# Designing a minibinder for an AAA+ ATPase domain-containing protein

The starting design is an 89-residue minibinder that lays one strand alongside a strand of its target, an AAA+ ATPase domain-containing protein from an Ignavibacteria bacterium. All structures and binding outcomes here are computed predictions, not laboratory measurements.

Target sequence: MCSDTIHLILPSTCQICGPTGCGKTEFVVRLIKDQMYEPNPTNIYWCYSEYQPAYERIEKIRTDIEFIHGFPENIVERLDAKNSNLLIIDDLINEIGDSAILAKLFTVISHHRNCAVILIQQNIFPKLKANADVSKNCQYLVVFRNPRKKRELEILARDVCGSDVKFFKQAFDDATQEPYSYLFIDCHGTTPEEYKFRANIFPGEDHVVYIPAKSKN

Starting binder: MRKSEEEIRRLLERLKKGQFYDAALRAYFLIDEEQLERFLEGAEEVLDEEEAEFFAEVLEKAFKKLRRLIEKGFKIRVFDDDGPVFLRR

Predicted structure:
């Protein structure tokens, strides 16, 4: 029997982190293809640095995706709060630089413009002035294995698990054993705690939940 | 049957140490309904009345959460400081 799908909430904020070629863009393609957001977005803006073959595949399924080269100054004005918006910022950290707009997207604009914001990047904690606001306001975090970023993973574990860093590392290792696999961290305020750490979240997959045995309460 | 009594003994030792949530999770995966009855009888012997009422609430809450996950078809993986407690494939 297939597991029930747990949808991502719209509006919301999401970071997807991992090295080049690990499956980050494909994860977002799957989110759209399998209609993982509730409600399903009606206006999709995909801001990118370089065009990818994955975009061709999703264009065959959703012809209403607006692919935008770069990060336009007027992107926030395009997000009409009457619509369900999805804004994807695909590997544009270097082009955006120290823009305050990322901080605003994660703290204010996502909610005010009824927008799911997805930031696709390589580092969990990029060196930006806005990093604290992005990290603190991230409701969904998708982390792929990155052998070169073990320190960032340890910092993340303390951030999301507090003293239970060993559990986090065990769950992460279990979730990321295969190519293109990830740990999904659901920090949305409406999500029951038992669903916080998951893997294989898409329909038809063996949806996994990770639970620590030593909860103090 | 011998294994079930050893599991119940270990669960009761966890209760004596105040590890109620841990005991509840392990009980769900490691003992059946008949064994649960014996475990709860033992728990009443090792806990005072206030502790026993609290543990009953912890157990019911944990079982409800776990049952809901299994009924929805999730694979559940449980870890503690010593490694995996229960890995179902």
């Amino acid at each position: 029997m297939c597991s029930d799908t747990i949808h991502l909430i719209l509006p919301s904020t999401c970071q997807i982190c991992g090295p080049t070629g690990c499956g980050k863009t494909e994860f977002v393609v799957r989110l759209i293809k399998d209609q993982m957001y509730e409600p399903n977005p009606t206006n999709i803006y995909w801001c990118y640095s370089e065009y990818q073959p994955a975009y061709e595949r999703i264009e065959k399924i959703r012809t209403d995706i607006e692919f935008i080269h770069g990060f336009p100054e007027n992107i926030v004005e395009r997000l009409d709060a009457k619509n369900s918006n999805l804004l994807i910022i695909d590997d544009l950290i270097n082009e955006i630089g120290d823009s305050a707009i990322l901080a605003k997207l994660f703290t204010v604009i996502s909610h005010h413009r009824n927008c799911a914001v997805i930031l696709i990047q390589q580092n969990i904690f990029p060196k930006l002035k806005a990093n604290a606001d992005v990290s603190k306001n991230c409701q969904y975090l998708v982390v792929f294995r990155n052998p070169r970023k073990k320190r960032e993973l340890e910092i993340l574990a303390r951030d999301v698990c507090g003293s239970d860093v060993k559990f986090f590392k065990q769950a992460f290792d279990d979730a990321t054993q295969e190519p293109y696999s990830y740990l999904f961290i659901d920090c949305h305020g409406t999500t029951p705690e038992e669903y916080k750490f998951r893997a294989n979240i898409f329909p038809g997959e063996d949806h996994v939940v990770y639970i620590p045995a030593k909860s103090k309460n | 049957m011998r294994k079930s009594e050893e599991e119940i003994r270990r669960l009761l030792e966890r209760l004596k140490k105040g590890q109620f949530y841990d005991a509840a999770l392990r009980a769900y995966f490691l003992i059946d309904e008949e064994q649960l009855e014996r475990f709860l009888e033992g728990a009443e012997e090792v806990l005072d009345e206030e502790e026993a009422e609290f543990f009953a609430e912890v157990l019911e809450k944990a079982f409800k959460k776990l049952r809901r996950l299994i009924e929805k078809g999730f694979k559940i993986r449980v870890f503690d400081d010593d490694g995996p407690v229960f890995l179902r494939r």

Binder residues Lys75, Arg77 and Phe79 form backbone hydrogen bonds along target residues His207 to Ala213. Nearby, binder Leu69 and Phe74 rest against target Tyr195 and Val209, while the binder's second helix meets target Ala213 and Ser215.

Each step makes swaps in the template, the best binder so far.

## Step 1: Leu69Phe/Ile76Tyr

Leu69, in the fourth helix, touches target Glu194, Tyr195 and Val209, and strand residue Ile76 also meets Val209. What happens when both become aromatic?

Prediction: The pair is expected to reduce affinity and is not kept. No reliable binding pose emerges, perhaps because the rings crowd the space around target Val209.

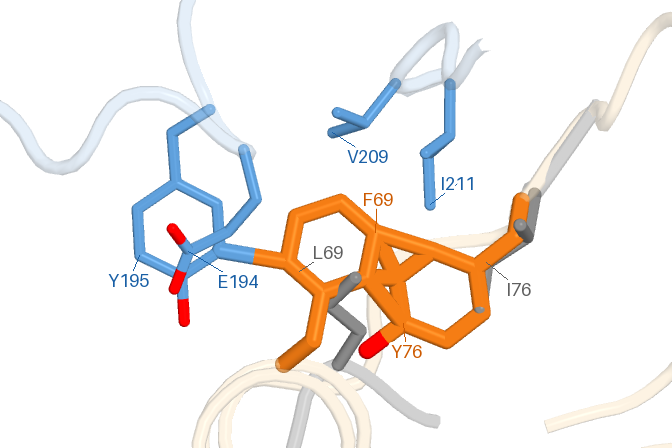
Leu69Phe/Ile76Tyr, with old side chains in gray, new ones in orange, and target Glu194, Tyr195, Val209 and Ile211 in blue. In every panel, a dashed line is a polar contact in that particular model; the description keeps to bonds found in a majority of the models.

## Step 2: Phe74Lys/Lys75Arg/Phe79Asn

Loop residue Phe74 contacts target Ile6, Tyr195, His207 and Val209. Along the strand, Lys75 meets target Asp206 and Val208, and Phe79 meets Phe167, Gln170, Asp174 and Tyr210. How do polar replacements fare?

Prediction: They are expected to reduce affinity, so the template stays. The binder's placement becomes uncertain. Losing both rings probably removes hydrophobic packing, though no swap is tested alone.

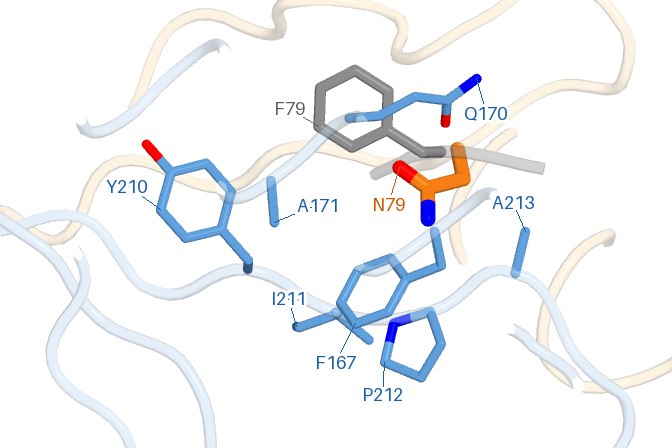
Phe79Asn beside target Phe167, Gln170 and Tyr210.

## Step 3: Phe74Gln/Lys75Glu

Phe74 lies on the patch around target Tyr195, and Lys75 lies against target Asp206 and Val208. What follows from an amide at the first position and an acid at the second?

Prediction: Reduced affinity is expected, and the template stands. With no dependable pose, lost aromatic packing and repulsion from target Asp206 are only plausible causes.

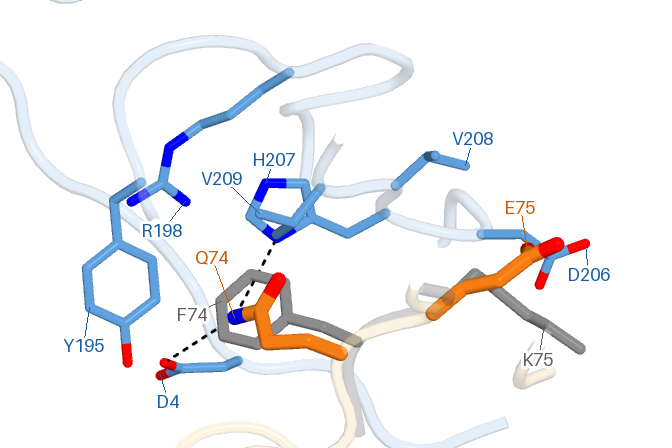
Phe74Gln/Lys75Glu near target Tyr195, Asp206 and His207.

## Step 4: Phe74Ile/Ile76Met

Phe74 and Ile76 both touch target Val209. What if they change shape but stay hydrophobic?

Prediction: These swaps are expected to reduce affinity and are dropped. The complex cannot be modelled with confidence, which suggests that shape matters here as well as hydrophobicity.

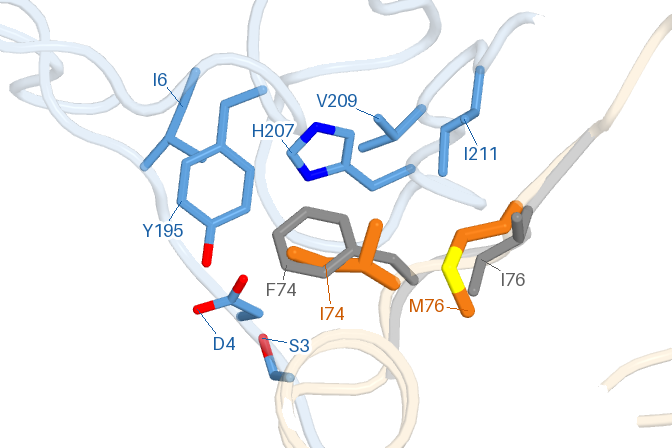
Phe74Ile/Ile76Met with target Ile6, Tyr195, Val209 and Ile211.

## Step 5: Tyr21Asn/Asp22Ile

In the second helix, Tyr21 rests on target Ser215 and Asp22 on target Ala213. What comes of exchanging the ring for an amide and the acid for a hydrophobic side chain?

Prediction: The exchange is expected to reduce affinity, leaving the template unchanged. No clear pose is found. Isoleucine may be a poor neighbor for the target's polar backbone here.

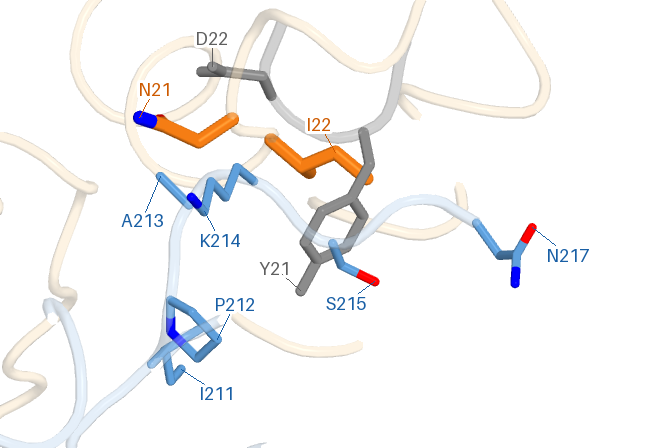
Tyr21Asn/Asp22Ile laid onto the earlier design's pose, near target Ala213, Lys214 and Ser215.

## Step 6: Ile76Thr/Arg77Tyr

Ile76 touches target Val209, while Arg77 lies across target Val208 and Tyr210 and forms a salt bridge with Asp174. How does the strand respond to threonine and tyrosine?

Prediction: Affinity is expected to fall, and neither swap is kept. The binder has no well-defined position, possibly because tyrosine cannot form the salt bridge and threonine offers less nonpolar surface.

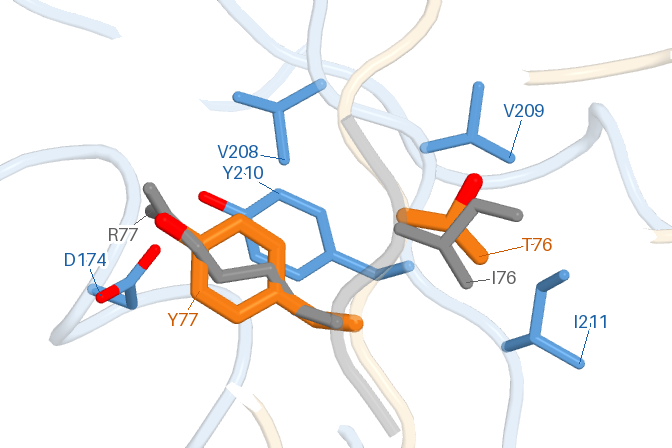
Ile76Thr/Arg77Tyr beside target Asp174, Val208, Val209 and Tyr210.

## Step 7: Glu41Arg/Val78Ile

Glu41, in the third helix, has no consistent target contact, and strand residue Val78 touches target Ala213. What do a charge reversal and an extra carbon do?

Prediction: Together they are expected to enhance affinity, and this design becomes the template. Ile78 still touches target Ala213 and Arg41 finds no lasting partner, so the contacts do not explain the gain.

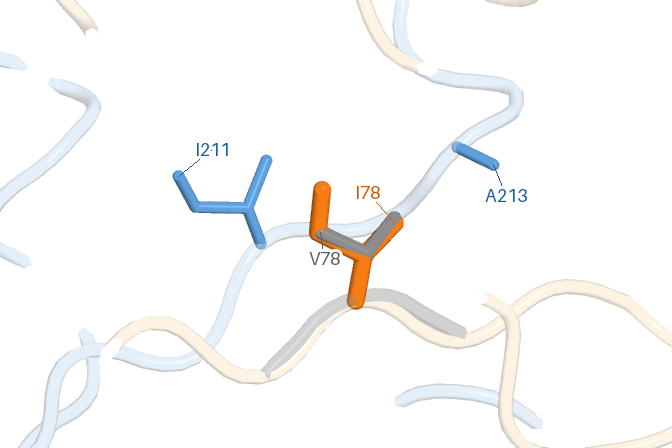
Val78Ile next to target Ile211 and Ala213.

## Step 8: Phe54Arg/Phe79Tyr/Asp81Gly

Phe54, in the fourth helix, makes no regular target contact. Phe79 sits among target Phe167, Gln170, Ala171, Asp174 and Tyr210. Loop residue Asp81 forms a salt bridge with target Lys214 but lies near the like-charged Asp164. What results from changing all three?

Prediction: The combination is expected to enhance affinity greatly and is carried forward. Tyr79 retains most of the ring's packing and adds a hydrogen bond to target Asp174, while Gly81 makes a backbone hydrogen bond to target Gln170. Arg54 stays out of the interface.

Elsewhere, binder Arg14 now hydrogen-bonds to the backbone of target Lys214 and Ser215, and Gln19 meets Lys214, although binder Tyr21 and Ile78 lose contacts. The new hydrogen bonds and relief of charge repulsion may both contribute, but no single swap can be credited.

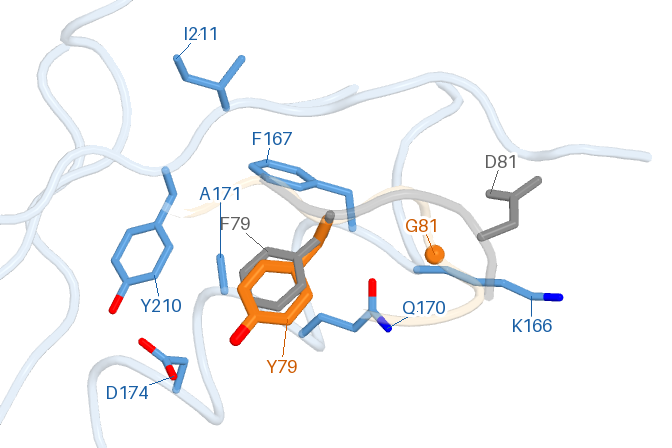
Phe79Tyr/Asp81Gly with target Phe167, Gln170, Asp174 and Tyr210.

## Step 9: Leu69Met/Lys75Gln

Leu69 contacts target Glu194, Tyr195 and Val209, and Lys75 contacts target Asp206 and Val208. How do a flexible methionine and a neutral glutamine compare?

Prediction: Enhanced affinity is expected, and both join the template. Each preserves the old contacts, and Met69 also reaches target Ile211. Binder Ile76 shifts from target Val209 to Ile211, and Asp82 bonds to the backbone of target Lys216, while binder Asp22 and Ile78 lose some packing. An unbranched chain at position 69 may fill this space more comfortably than leucine or a rigid ring.

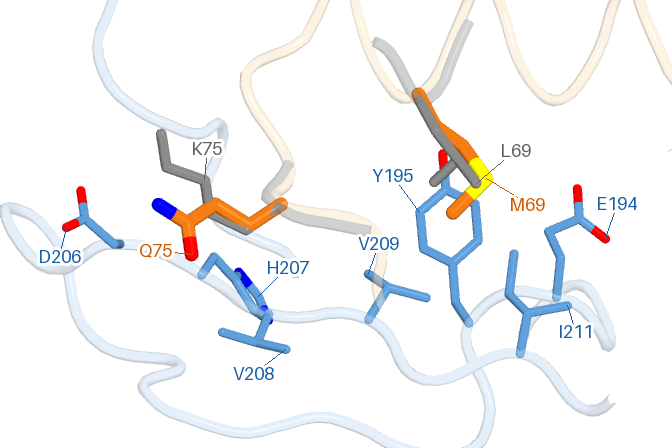
Leu69Met/Lys75Gln near target Tyr195, Asp206, Val209 and Ile211.

## Step 10: Lys61Gln/Ile76Val

Lys61, in the fourth helix, has no persistent target partner, while Ile76 rests on target Ile211. What if the first loses its charge and the second a carbon?

Prediction: This is expected to reduce affinity sharply, so the template holds. Val76 still touches target Ile211, but binder Gln19, Leu25 and Asp82 lose contacts as Asp22 regains target Ala213. A subtle change in seating may be responsible.

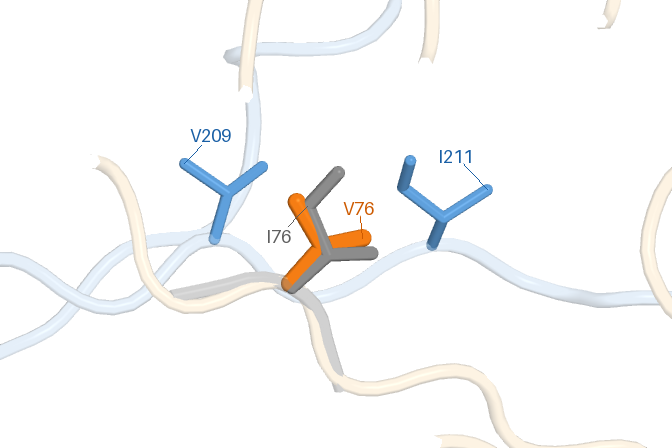
Ile76Val beside target Val209 and Ile211.

## Step 11: Leu25Ile/Asp80Thr

Leu25, in the second helix, touches target Ile211 and Ala213, and loop residue Asp80 touches Ala213 and Ser215. What is the effect of side chains that branch closer to the backbone?

Prediction: A large reduction in affinity is expected, and the swaps are discarded. Ile25 no longer holds onto the target, and Thr80 keeps only Ala213. Binder Tyr21 regains target Ser215, but Arg14, Gln19 and Asp22 lose contacts around target Lys214 and Ser215. Leucine's shape may help seat the helix.

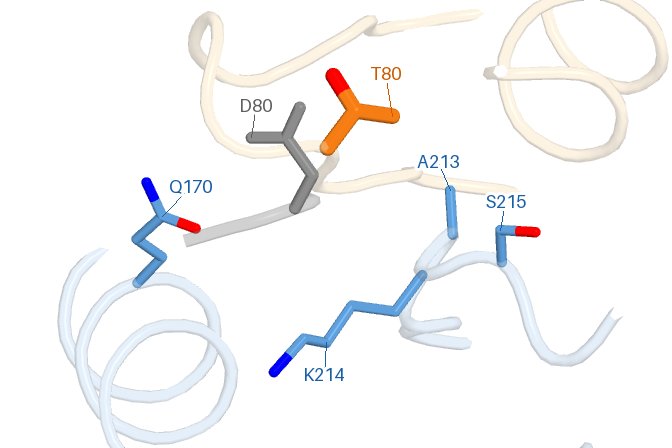
Asp80Thr with target Gln170, Ala213, Lys214 and Ser215.

## Step 12: Lys3Glu/Lys61Gln

Neither binder Lys3, in the first helix, nor Lys61 consistently touches the target. What happens when both lose their positive charge?

Prediction: The swaps are expected to reduce affinity greatly and are left behind. Neither new residue engages the target, yet binder Arg14 and Asp80 lose target Ser215, and Asp82 loses Lys216. No direct contact explains this. Lys61Gln also appears in step 10, making it a suspect, but it is never isolated.

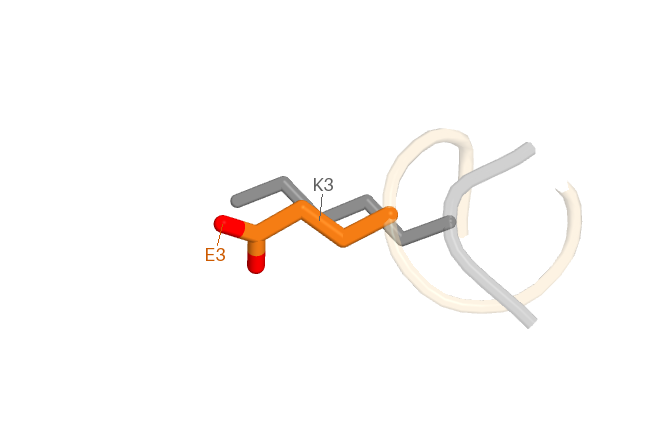
Lys3Glu, with no target residue close enough to draw.

## Step 13: Val58Leu/Glu71Lys/Arg77Lys

Val58 and Glu71, in the fourth helix, lack stable target contacts. Arg77 pairs with target Asp174 and covers Val208 and Tyr210. How do two conservative swaps and a charge reversal fare?

Prediction: They are expected to reduce affinity substantially, and the template remains. Lys77 keeps the salt bridge and strand pairing, Leu58 only grazes target Asn217, and Lys71 finds no partner. Binder Ile78 regains target Ala213, but Arg14, Gln19 and Asp22 again lose contacts, which may account for the decline.

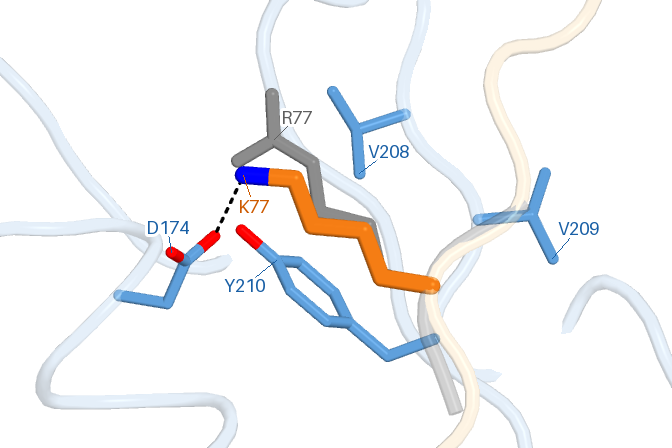
Arg77Lys near target Asp174, Val208 and Tyr210.

## Step 14: Arg2Ser/Lys64Pro/Lys65Ile

Binder Arg2, in a loop, and Lys64, in the fourth helix, have no regular target contact. Lys65 forms a salt bridge with target Glu194. What follows when all three become neutral?

Prediction: Affinity is expected to stay about the same, and the template is retained. Ile65 touches target Glu194 without a salt bridge, while Ser2 and Pro64 stay uninvolved. Binder Ile78 replaces Ile76 against target Ile211, and Tyr21 gains a hydrogen bond to Glu194, which may offset the lost charge pair.

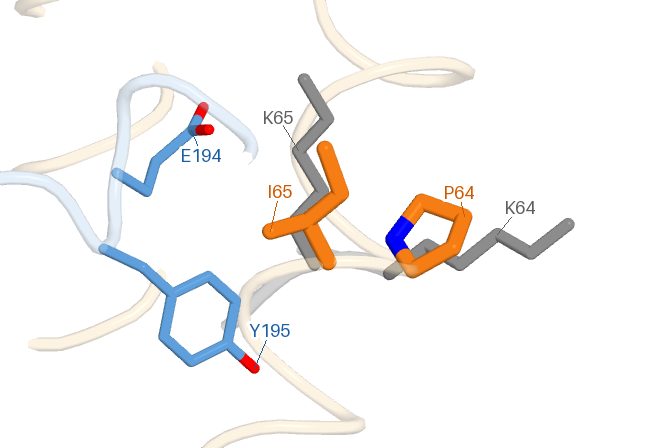
Lys64Pro/Lys65Ile beside target Glu194 and Tyr195.

## Step 15: Asp22Phe/Gln75Glu/Ile76Phe

Asp22 hydrogen-bonds to the backbone of target Lys214, Gln75 meets target Asp206 and Val208, and Ile76 touches Ile211. What do two rings and an acid bring?

Prediction: They are expected to reduce affinity steeply and are not adopted. No trustworthy pose remains. A lost hydrogen bond, repulsion from target Asp206 and crowding at position 76 are all possible causes.

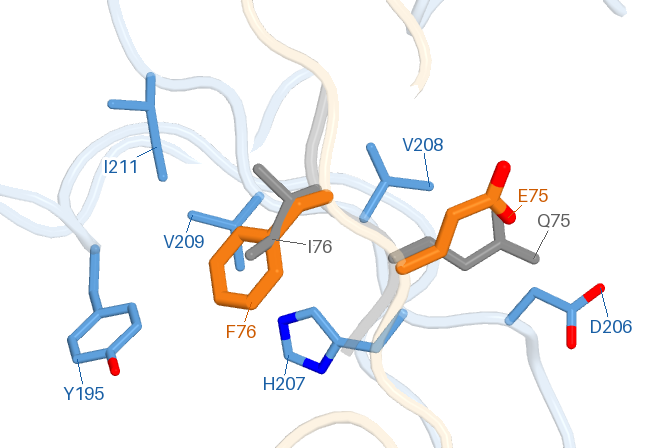
Gln75Glu/Ile76Phe with target Asp206, Val208, Val209 and Ile211.

## The resulting design

The best design comes from step 9 and carries Glu41Arg/Phe54Arg/Leu69Met/Lys75Gln/Val78Ile/Phe79Tyr/Asp81Gly. Its interface is modelled with confidence, and its predicted affinity is far above that of the start.

Final binder: MRKSEEEIRRLLERLKKGQFYDAALRAYFLIDEEQLERFLRGAEEVLDEEEAERFAEVLEKAFKKLRRMIEKGFQIRIYDGDGPVFLRR

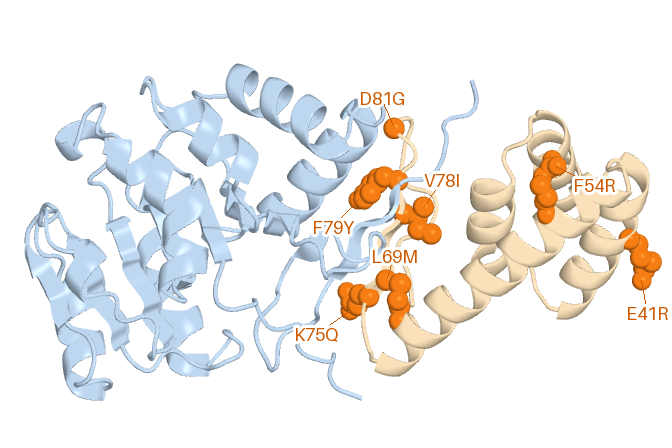
The final complex, with the target in pale blue, the binder in pale orange and side chains that differ from the start as orange spheres.

## What this target wants

The predictions favor a binder strand paired with target His207 to Ala213 through positions 75, 77 and 79. The preferred combination has neutral glutamine at 75, with arginine at 77 and tyrosine at 79 both engaging target Asp174. Binder Leu25, Met69, Phe74 and Ile76 supply hydrophobic packing across target Tyr195, Val209 and Ile211. Polar binder residues Arg14, Asp22, Arg26 and Asp82 hold the target backbone from Lys214 to Lys216, and Gly81 avoids placing an acid near target Asp164.

The predictions disfavor designs that replace Phe74, Ile76 or Arg77, put an acid at 75, make position 22 hydrophobic or disturb the contacts around target Lys214. Because the swaps come in groups, these lessons about single positions are inferences, and even conservative or distant changes need checking.